The target is large ribosomal subunit protein eL31 from an uncultured archaeon.

Target sequence: MAEDVVLTVPLKKMFYLPQYKRSKKAVRMLKSRLKRKLNVDQIKISKELNELLWSHGDSLKIRRIKVLAKIDKENSVAVLDVPGKKEKTEEKEETKEAKQQ

Starting nanobody, numbered sequentially along the chain: EVQLLESGGGLVQPGGSLRLSCAASGRDIEDLALGWFRQAPGKGREFVATIGAFYDNRYYGDSVKGRFTISRDNSKNTAYLQMNSLRAEDTAVYYCAADDFDIDEFYREEWYDYWGQGTQVTVSS

In silico complex, binder last:
């Protein structure tokens, strides 16, 4: 079953590493952590998300990253992408309004 | 790993108040998304409240908005659910839940990896 979910992933621990190692480790951490979290065998990172992660070279500057996970359980794969704000607005706003005061 | 222990349940009259506690061990609570769910007899678990790991944004189920408040105290490694204006329909076993990620579908129980054993809340005259 295909399913899309948005997760905010902490990258804070990458800042214990020397700057030149951070972006590569962030990519590896995303793949390993989300493979387990989403219960899939393979994680693929979109071109757009990869460009965001490497936007400062190997010197990561972000402490958390929001990703859209497009989950394909039939093939046991998830593709990580940057969230699309336009198409998620109606569903998320209705959910927030129903759950917030 | 992460262990959660709920406390503070009990018998209370309609209109009363109760504060539930969720003590965490194995991880700092400030690094976790936290939630409360409840299960009435013969029903599935219902989302009650959540507080995010990064921004402390709080969200509530429609049936408890304005009456319940979720909070955390990082120095005691404990989350709380303040329940005011209690009603008979609030009678349930209340579960504390936690996860390593902030997930936009925070109301779905399947996204929480860590769970407590539950504490009974009974609202009865």
């Amino acid at each position: 079953m295909a399913e899309d979910v948005v997760l905010t992933v902490p990258l804070k621990k990458m800042f214990y590493l020397p700057q030149y190692k951070r972006s590569k480790k962030a990519v590896r951490m995303l793949k390993s952590r989300l493979k387990r979290k989403l219960n899939v065998d393979q994680i693929k990172i979109s071109k757009e998300l990869n460009e965001l992660l490497w936007s400062h070279g190997d010197s990561l500057k972000i402490r958390r990253i929001k990703v859209l996970a497009k989950i394909d359980k039939e093939n046991s794969v998830a593709v990580l992408d940057v969230p699309g704000k336009k198409e998620k607005t109606e569903e998320k706003e209705e959910t927030k309004e129903a759950k917030q005061q | 790993e992460v262990q959660l222990l709920e406390s503070g349940g009990g018998l209370v009259q309609p209109g009363g108040s109760l504060r539930l506690s969720c003590a965490a061990s194995g991880r700092d609570i400030e690094d976790l998304a936290l939630g409360w769910f409840r299960q009435a007899p013969g029903k599935g678990r219902e989302f009650v409240a959540t507080i995010g790991a990064f921004y402390d944004n709080r969200y509530y189920g429609d049936s408890v908005k304005g009456r319940f408040t979720i909070s955390r105290d990082n120095s005691k490694n404990t989350a709380y659910l303040q329940m005011n204006s209690l009603r008979a329909e609030d009678t349930a076993v209340y579960y504390c839940a936690a996860d390593d990620f902030d997930i936009d579908e925070f109301y779905r129980e399947e996204w929480y990896d860590y769970w407590g054993q539950g504490t009974q809340v009974t609202v009865s005259s």

All structures and binding effects here are inferred by computation rather than observed in experiments.

## Design 1

Predicted affinity for the target after mutating the binder's Phe106 to Asn: sharply reduced. This CDR3 residue has no steady target contact in the starting design, yet the variant cannot be docked with confidence. The ring may help shape the loop.

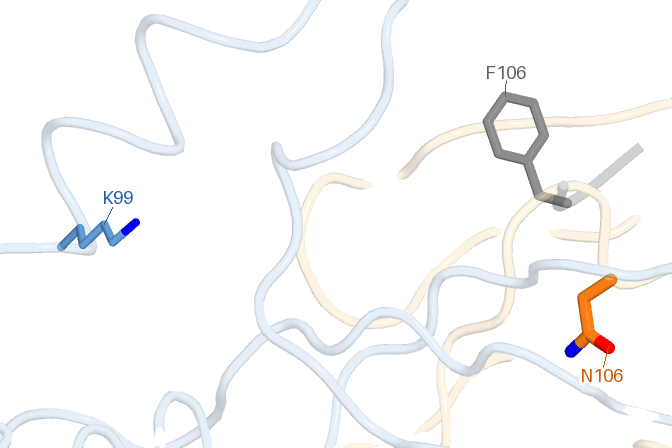
Phe106 to Asn near target Lys99, with the old side chain gray, the new one orange and the target blue. The close-ups each come from a single predicted structure, whose polar contacts are dashed; the text follows the consensus of the predictions, so the two can differ.

## Design 2

In terms of predicted binding, Asp104 to Tyr with Arg108 to Pro is a large step backward. In the baseline, still the starting design, Asp104 hydrogen-bonds to the backbone of target Val6, and Arg108 forms a salt bridge with target Glu3. No reliable pose emerges. Proline removes that charge and may distort CDR3, but either mutation could be responsible.

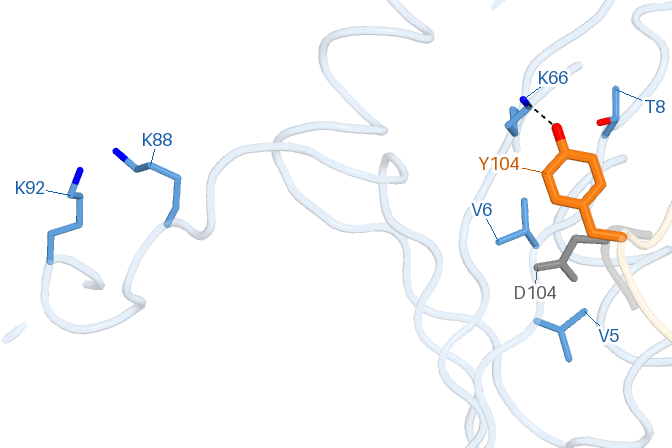
Asp104 to Tyr, with target Val5, Val6 and Thr8.

## Design 3

Predicted affinity for the variant combining Asp99 to Tyr and Asp104 to Tyr goes down steeply, again without a trustworthy pose. Asp99 normally forms a salt bridge with Lys37 on a target helix, which neutral tyrosine cannot reproduce. Tyr104, shared with the previous design, is also a suspect.

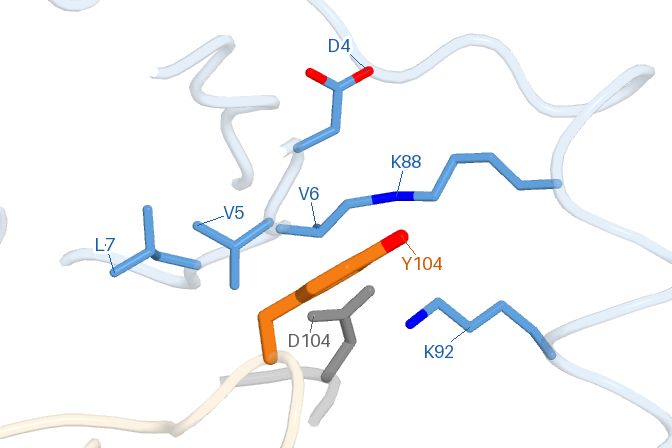
Asp104 to Tyr, overlaid on the earlier pose beside target Val5, Val6 and Leu7.

## Design 4

When Glu105 to Leu is introduced into the baseline, predicted binding improves. The CDR3 glutamate sits close to the like charge of target Glu3, whereas leucine packs against target Val5. Trading a likely repulsion for a hydrophobic contact plausibly explains the gain. This becomes the baseline.

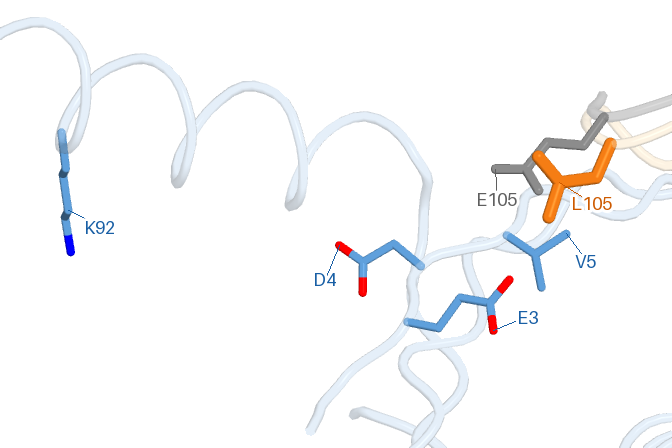
Glu105 to Leu, with target Glu3 and Val5.

## Design 5

Predicted affinity after Asp102 to Gln and Asp104 to Val: greatly reduced, with no dependable pose. In the baseline these residues pair backbone to backbone with Thr8 and Val6 of a target strand. Such bonds need no particular side chain, but the aspartates may hold CDR3 in the shape that makes them.

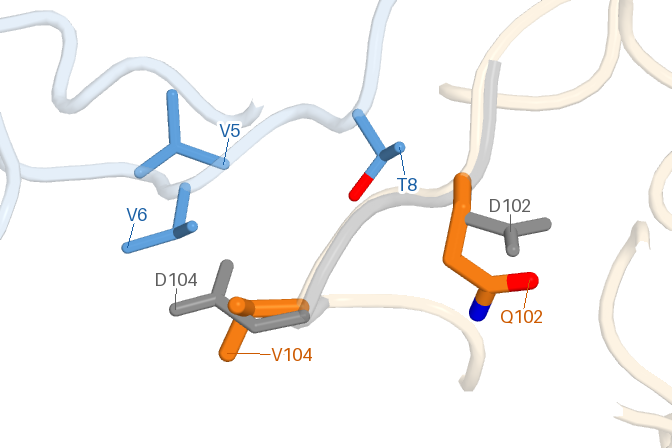
Asp102 to Gln and Asp104 to Val, overlaid on the earlier pose beside target Val6 and Thr8.

## Design 6

For modelled binding, Tyr55 to Lys with Ile103 to Leu is a major setback. Tyr55, in CDR2, lies against target Arg64; lysine hardly reaches it and brings a like charge. Leu103 keeps isoleucine's contact with target Leu7, so position 55 is the likelier cause, though neither is tested alone.

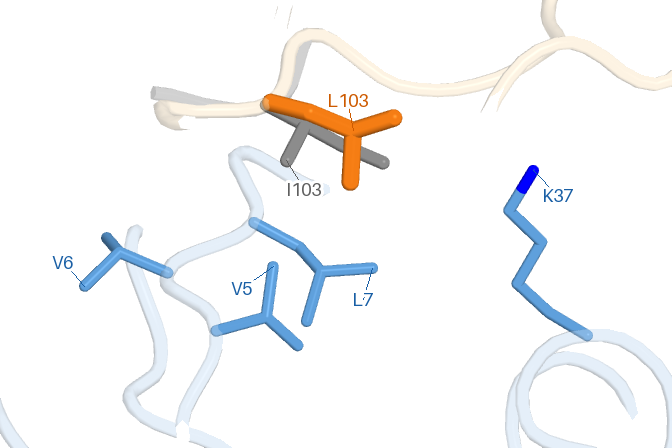
Ile103 to Leu near target Leu7 and Lys37, with the old binder overlaid on the new pose.

## Design 7

Predicted affinity for the Asp31 to Gly variant stays about the same. CDR1 loses a salt bridge with target Lys12, while binder Tyr55 gains a hydrogen bond to target Arg64. The bridge may be dispensable, or its loss offset. The baseline keeps Asp31.

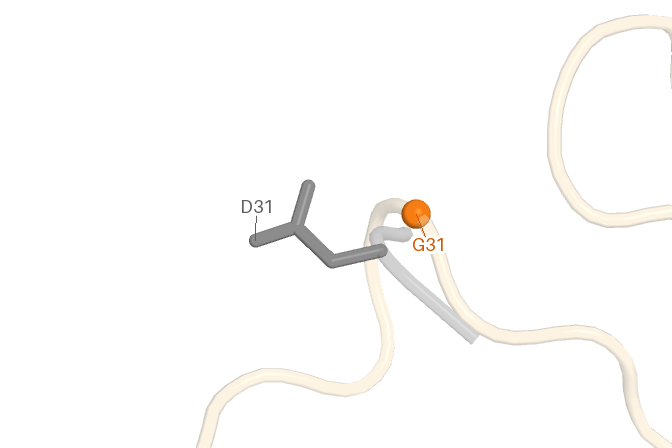
Asp31 to Gly, with the old binder overlaid on the new pose and no target residue close enough to draw.

## Design 8

When Phe54 to Tyr and Leu105 to Val are introduced, predicted binding holds roughly steady. Either ring at CDR2 position 54 rests on target Thr8, Pro10 and Arg64. The shorter Val105 only grazes target Val5, suggesting that removing glutamate's charge matters more than leucine's packing. Neither mutation is kept.

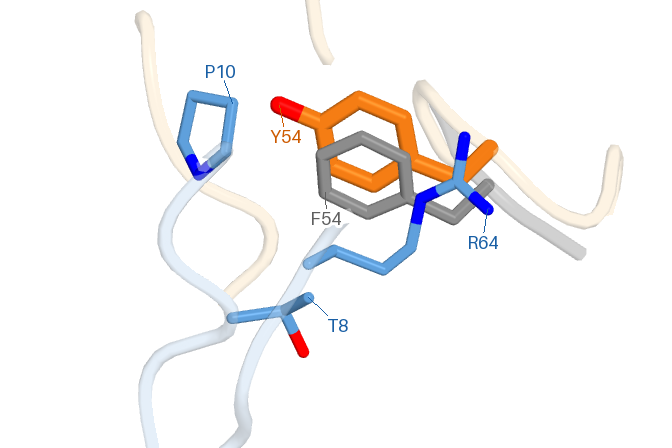
Phe54 to Tyr, with target Thr8, Pro10 and Arg64.

## Design 9

Computed affinity after Asp100 to Tyr and Ile103 to Met: much reduced. Asp100 forms a salt bridge with target Arg33, whereas tyrosine merely brushes target Pro10. Met103 reaches target Val5 and Lys37 as well as Leu7, but the wider packing apparently cannot make up for the lost charge pair.

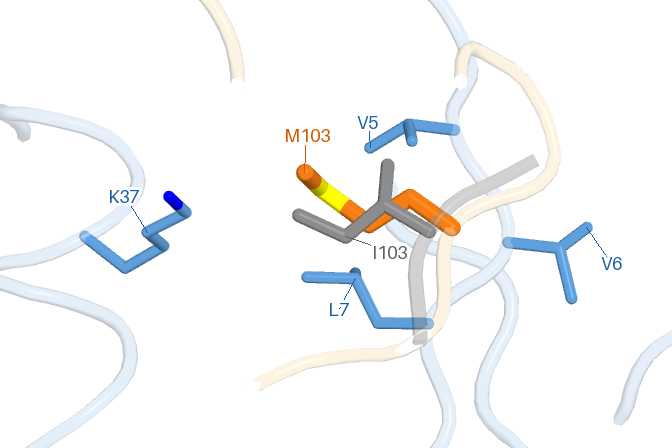
Ile103 to Met, with target Val5, Leu7 and Lys37.

## Design 10

In terms of predicted binding, Phe101 to Met with Asp104 to Asn is an improvement. Flexible, hydrophobic methionine keeps the ring's contacts with target Leu7, Val9, Arg33, Leu34 and Lys37, giving up Pro10. Asparagine, close to aspartate in shape, preserves the hydrogen bonds to target Val6.

Elsewhere, binder Asp113 gains a salt bridge with target Arg33, while binder Trp111 stops packing on target Lys37. Neither mutation can be credited alone, and both enter the baseline.

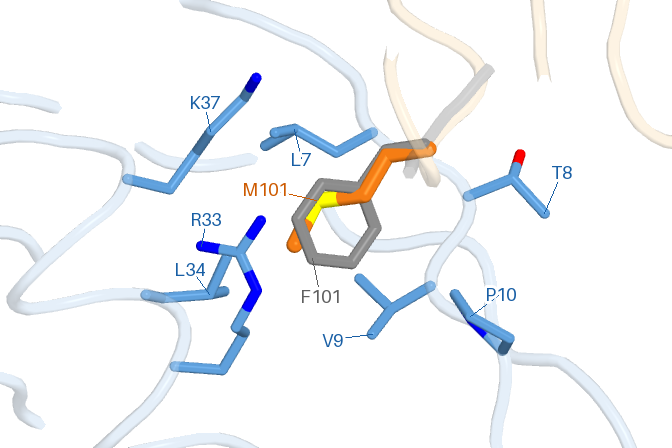
Phe101 to Met among target Leu7, Val9, Arg33, Leu34 and Lys37, with the old binder overlaid on the new pose.

## Design 11

Predicted affinity for the variant with Asp102 to Phe and Asn104 to Ser goes down sharply. The hydrogen bonds to target Thr8 and Val6 survive, but the binder shifts. Its Met101, Trp111 and Asp113 lose contact with target Leu7, Val5 and Arg33, respectively. Strand pairing alone seems insufficient.

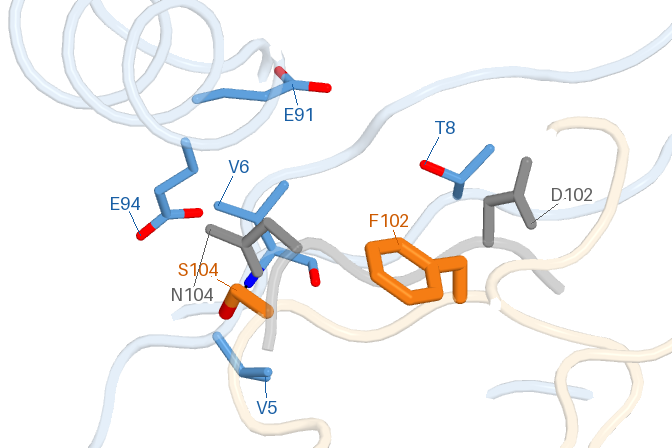
Asp102 to Phe and Asn104 to Ser, with target Val6 and Thr8.

## Design 12

When Asp100 to Tyr and Phe106 to Asp are introduced, predicted binding declines steeply, leaving no convincing pose. The baseline's Asp100 pairs with target Arg33, and its Phe106 touches target Ala98. Both mutations echo earlier losses: one removes a salt bridge, the other makes a hydrophobic position polar.

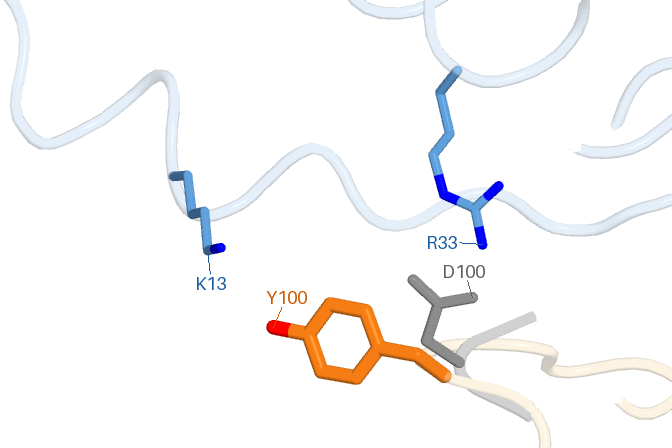
Asp100 to Tyr, overlaid on the earlier pose beside target Lys13 and Arg33.

## Design 13

Predicted affinity after Leu105 to Tyr and Trp111 to Phe: reduced. Tyr105 still packs on target Val5. Phe111 retains the backbone hydrogen bond to target Lys37 but lacks tryptophan's packing on target Val5 and Leu38, perhaps because it is smaller. The pose shifts, and binder Met101 leaves target Leu7.

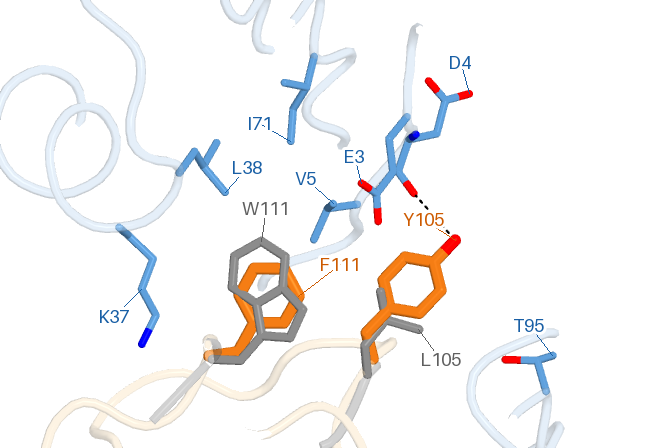
Leu105 to Tyr and Trp111 to Phe, with target Val5, Lys37 and Leu38.

## Design 14

For expected binding, Asp31 to Ile with Trp111 to Tyr is a step backward. Ile31 cannot form the salt bridge with target Lys12. Tyr111 leans on target Lys37 instead of Val5 and Leu38, and binder Met101 again loses target Leu7. Since glycine is tolerated at position 31, the missing tryptophan is the likelier cause.

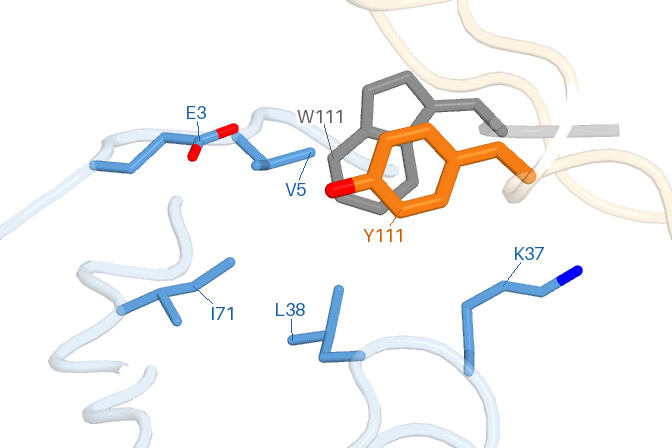
Trp111 to Tyr, with target Val5, Lys37 and Leu38.

## Design 15

Predicted affinity for the variant with Leu32 to Ala in CDR1 and Tyr112 to Trp in CDR3 goes up. Neither position steadily touches the target before or after, so contacts do not explain the gain; loop shape might. Both mutations join the baseline.

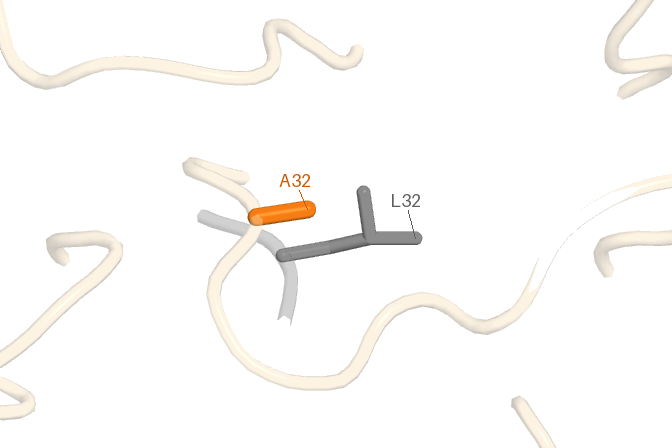
Leu32 to Ala, with no target residue close enough to draw.

## Design 16

When Asp100 to Phe and Asp102 to Trp are introduced, predicted binding declines markedly. Phe100 has only a backbone hydrogen bond to target Arg33 in place of the salt bridge. Trp102 keeps the backbone bond to target Thr8 and adds packing on target Glu91, but binder Tyr55 and Met101 stop packing on target Arg64 and Arg33, respectively. The bulky rings may disturb neighboring contacts.

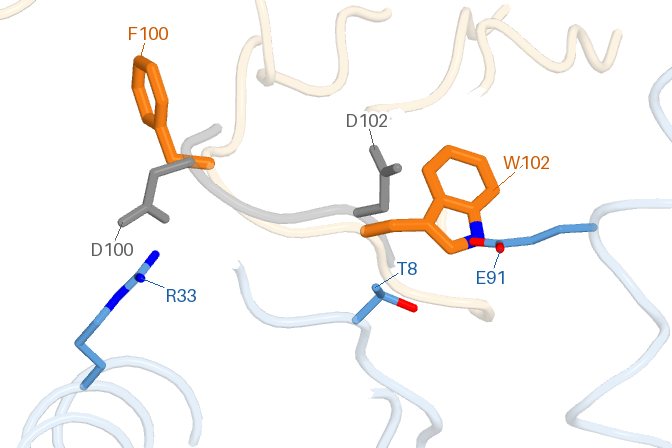
Asp100 to Phe and Asp102 to Trp, with target Thr8, Arg33 and Glu91.

## What the target asks of a binder

Design 15 is the best overall, carrying Leu32 to Ala, Phe101 to Met, Asp104 to Asn, Glu105 to Leu and Tyr112 to Trp. Its predicted binding is far better than the starting design's, with moderate confidence in the modelled interface.

Final sequence: EVQLLESGGGLVQPGGSLRLSCAASGRDIEDAALGWFRQAPGKGREFVATIGAFYDNRYYGDSVKGRFTISRDNSKNTAYLQMNSLRAEDTAVYYCAADDMDINLFYREEWWDYWGQGTQVTVSS

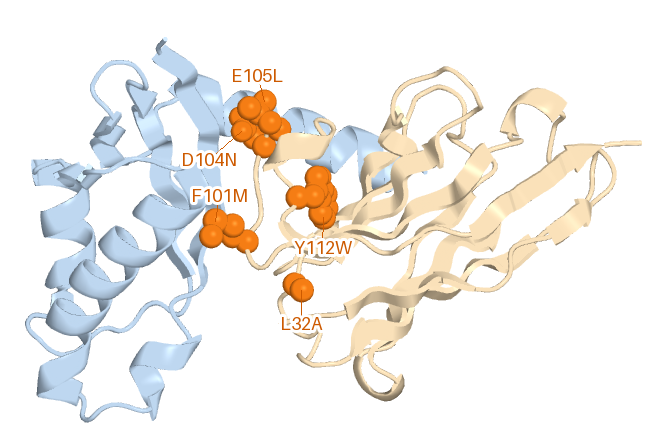
The final complex, with the target pale blue, the binder pale orange and the mutated side chains as orange spheres.

The predictions favor a CDR3 that pairs with the target strand at Val6 and Thr8, through Asn or Asp at binder position 104 and Asp at 102. Hydrophobic Met101, Ile103, Leu105 and Trp111 cover target Val5, Leu7, Val9, Leu34 and Leu38. Binder Asp99 and Asp113 meet target Lys37, Asp100 meets Arg33, and Arg108 meets Glu3, while aromatic rings at binder positions 54 and 55 rest on target Arg64.

The predictions disfavor an acid at binder position 105 and Asn or Asp at 106. They also argue against aromatics at 99, 100, 102 or 104, lysine at 55 and a smaller ring at 111, although these, like Asp106, appear only in paired mutations.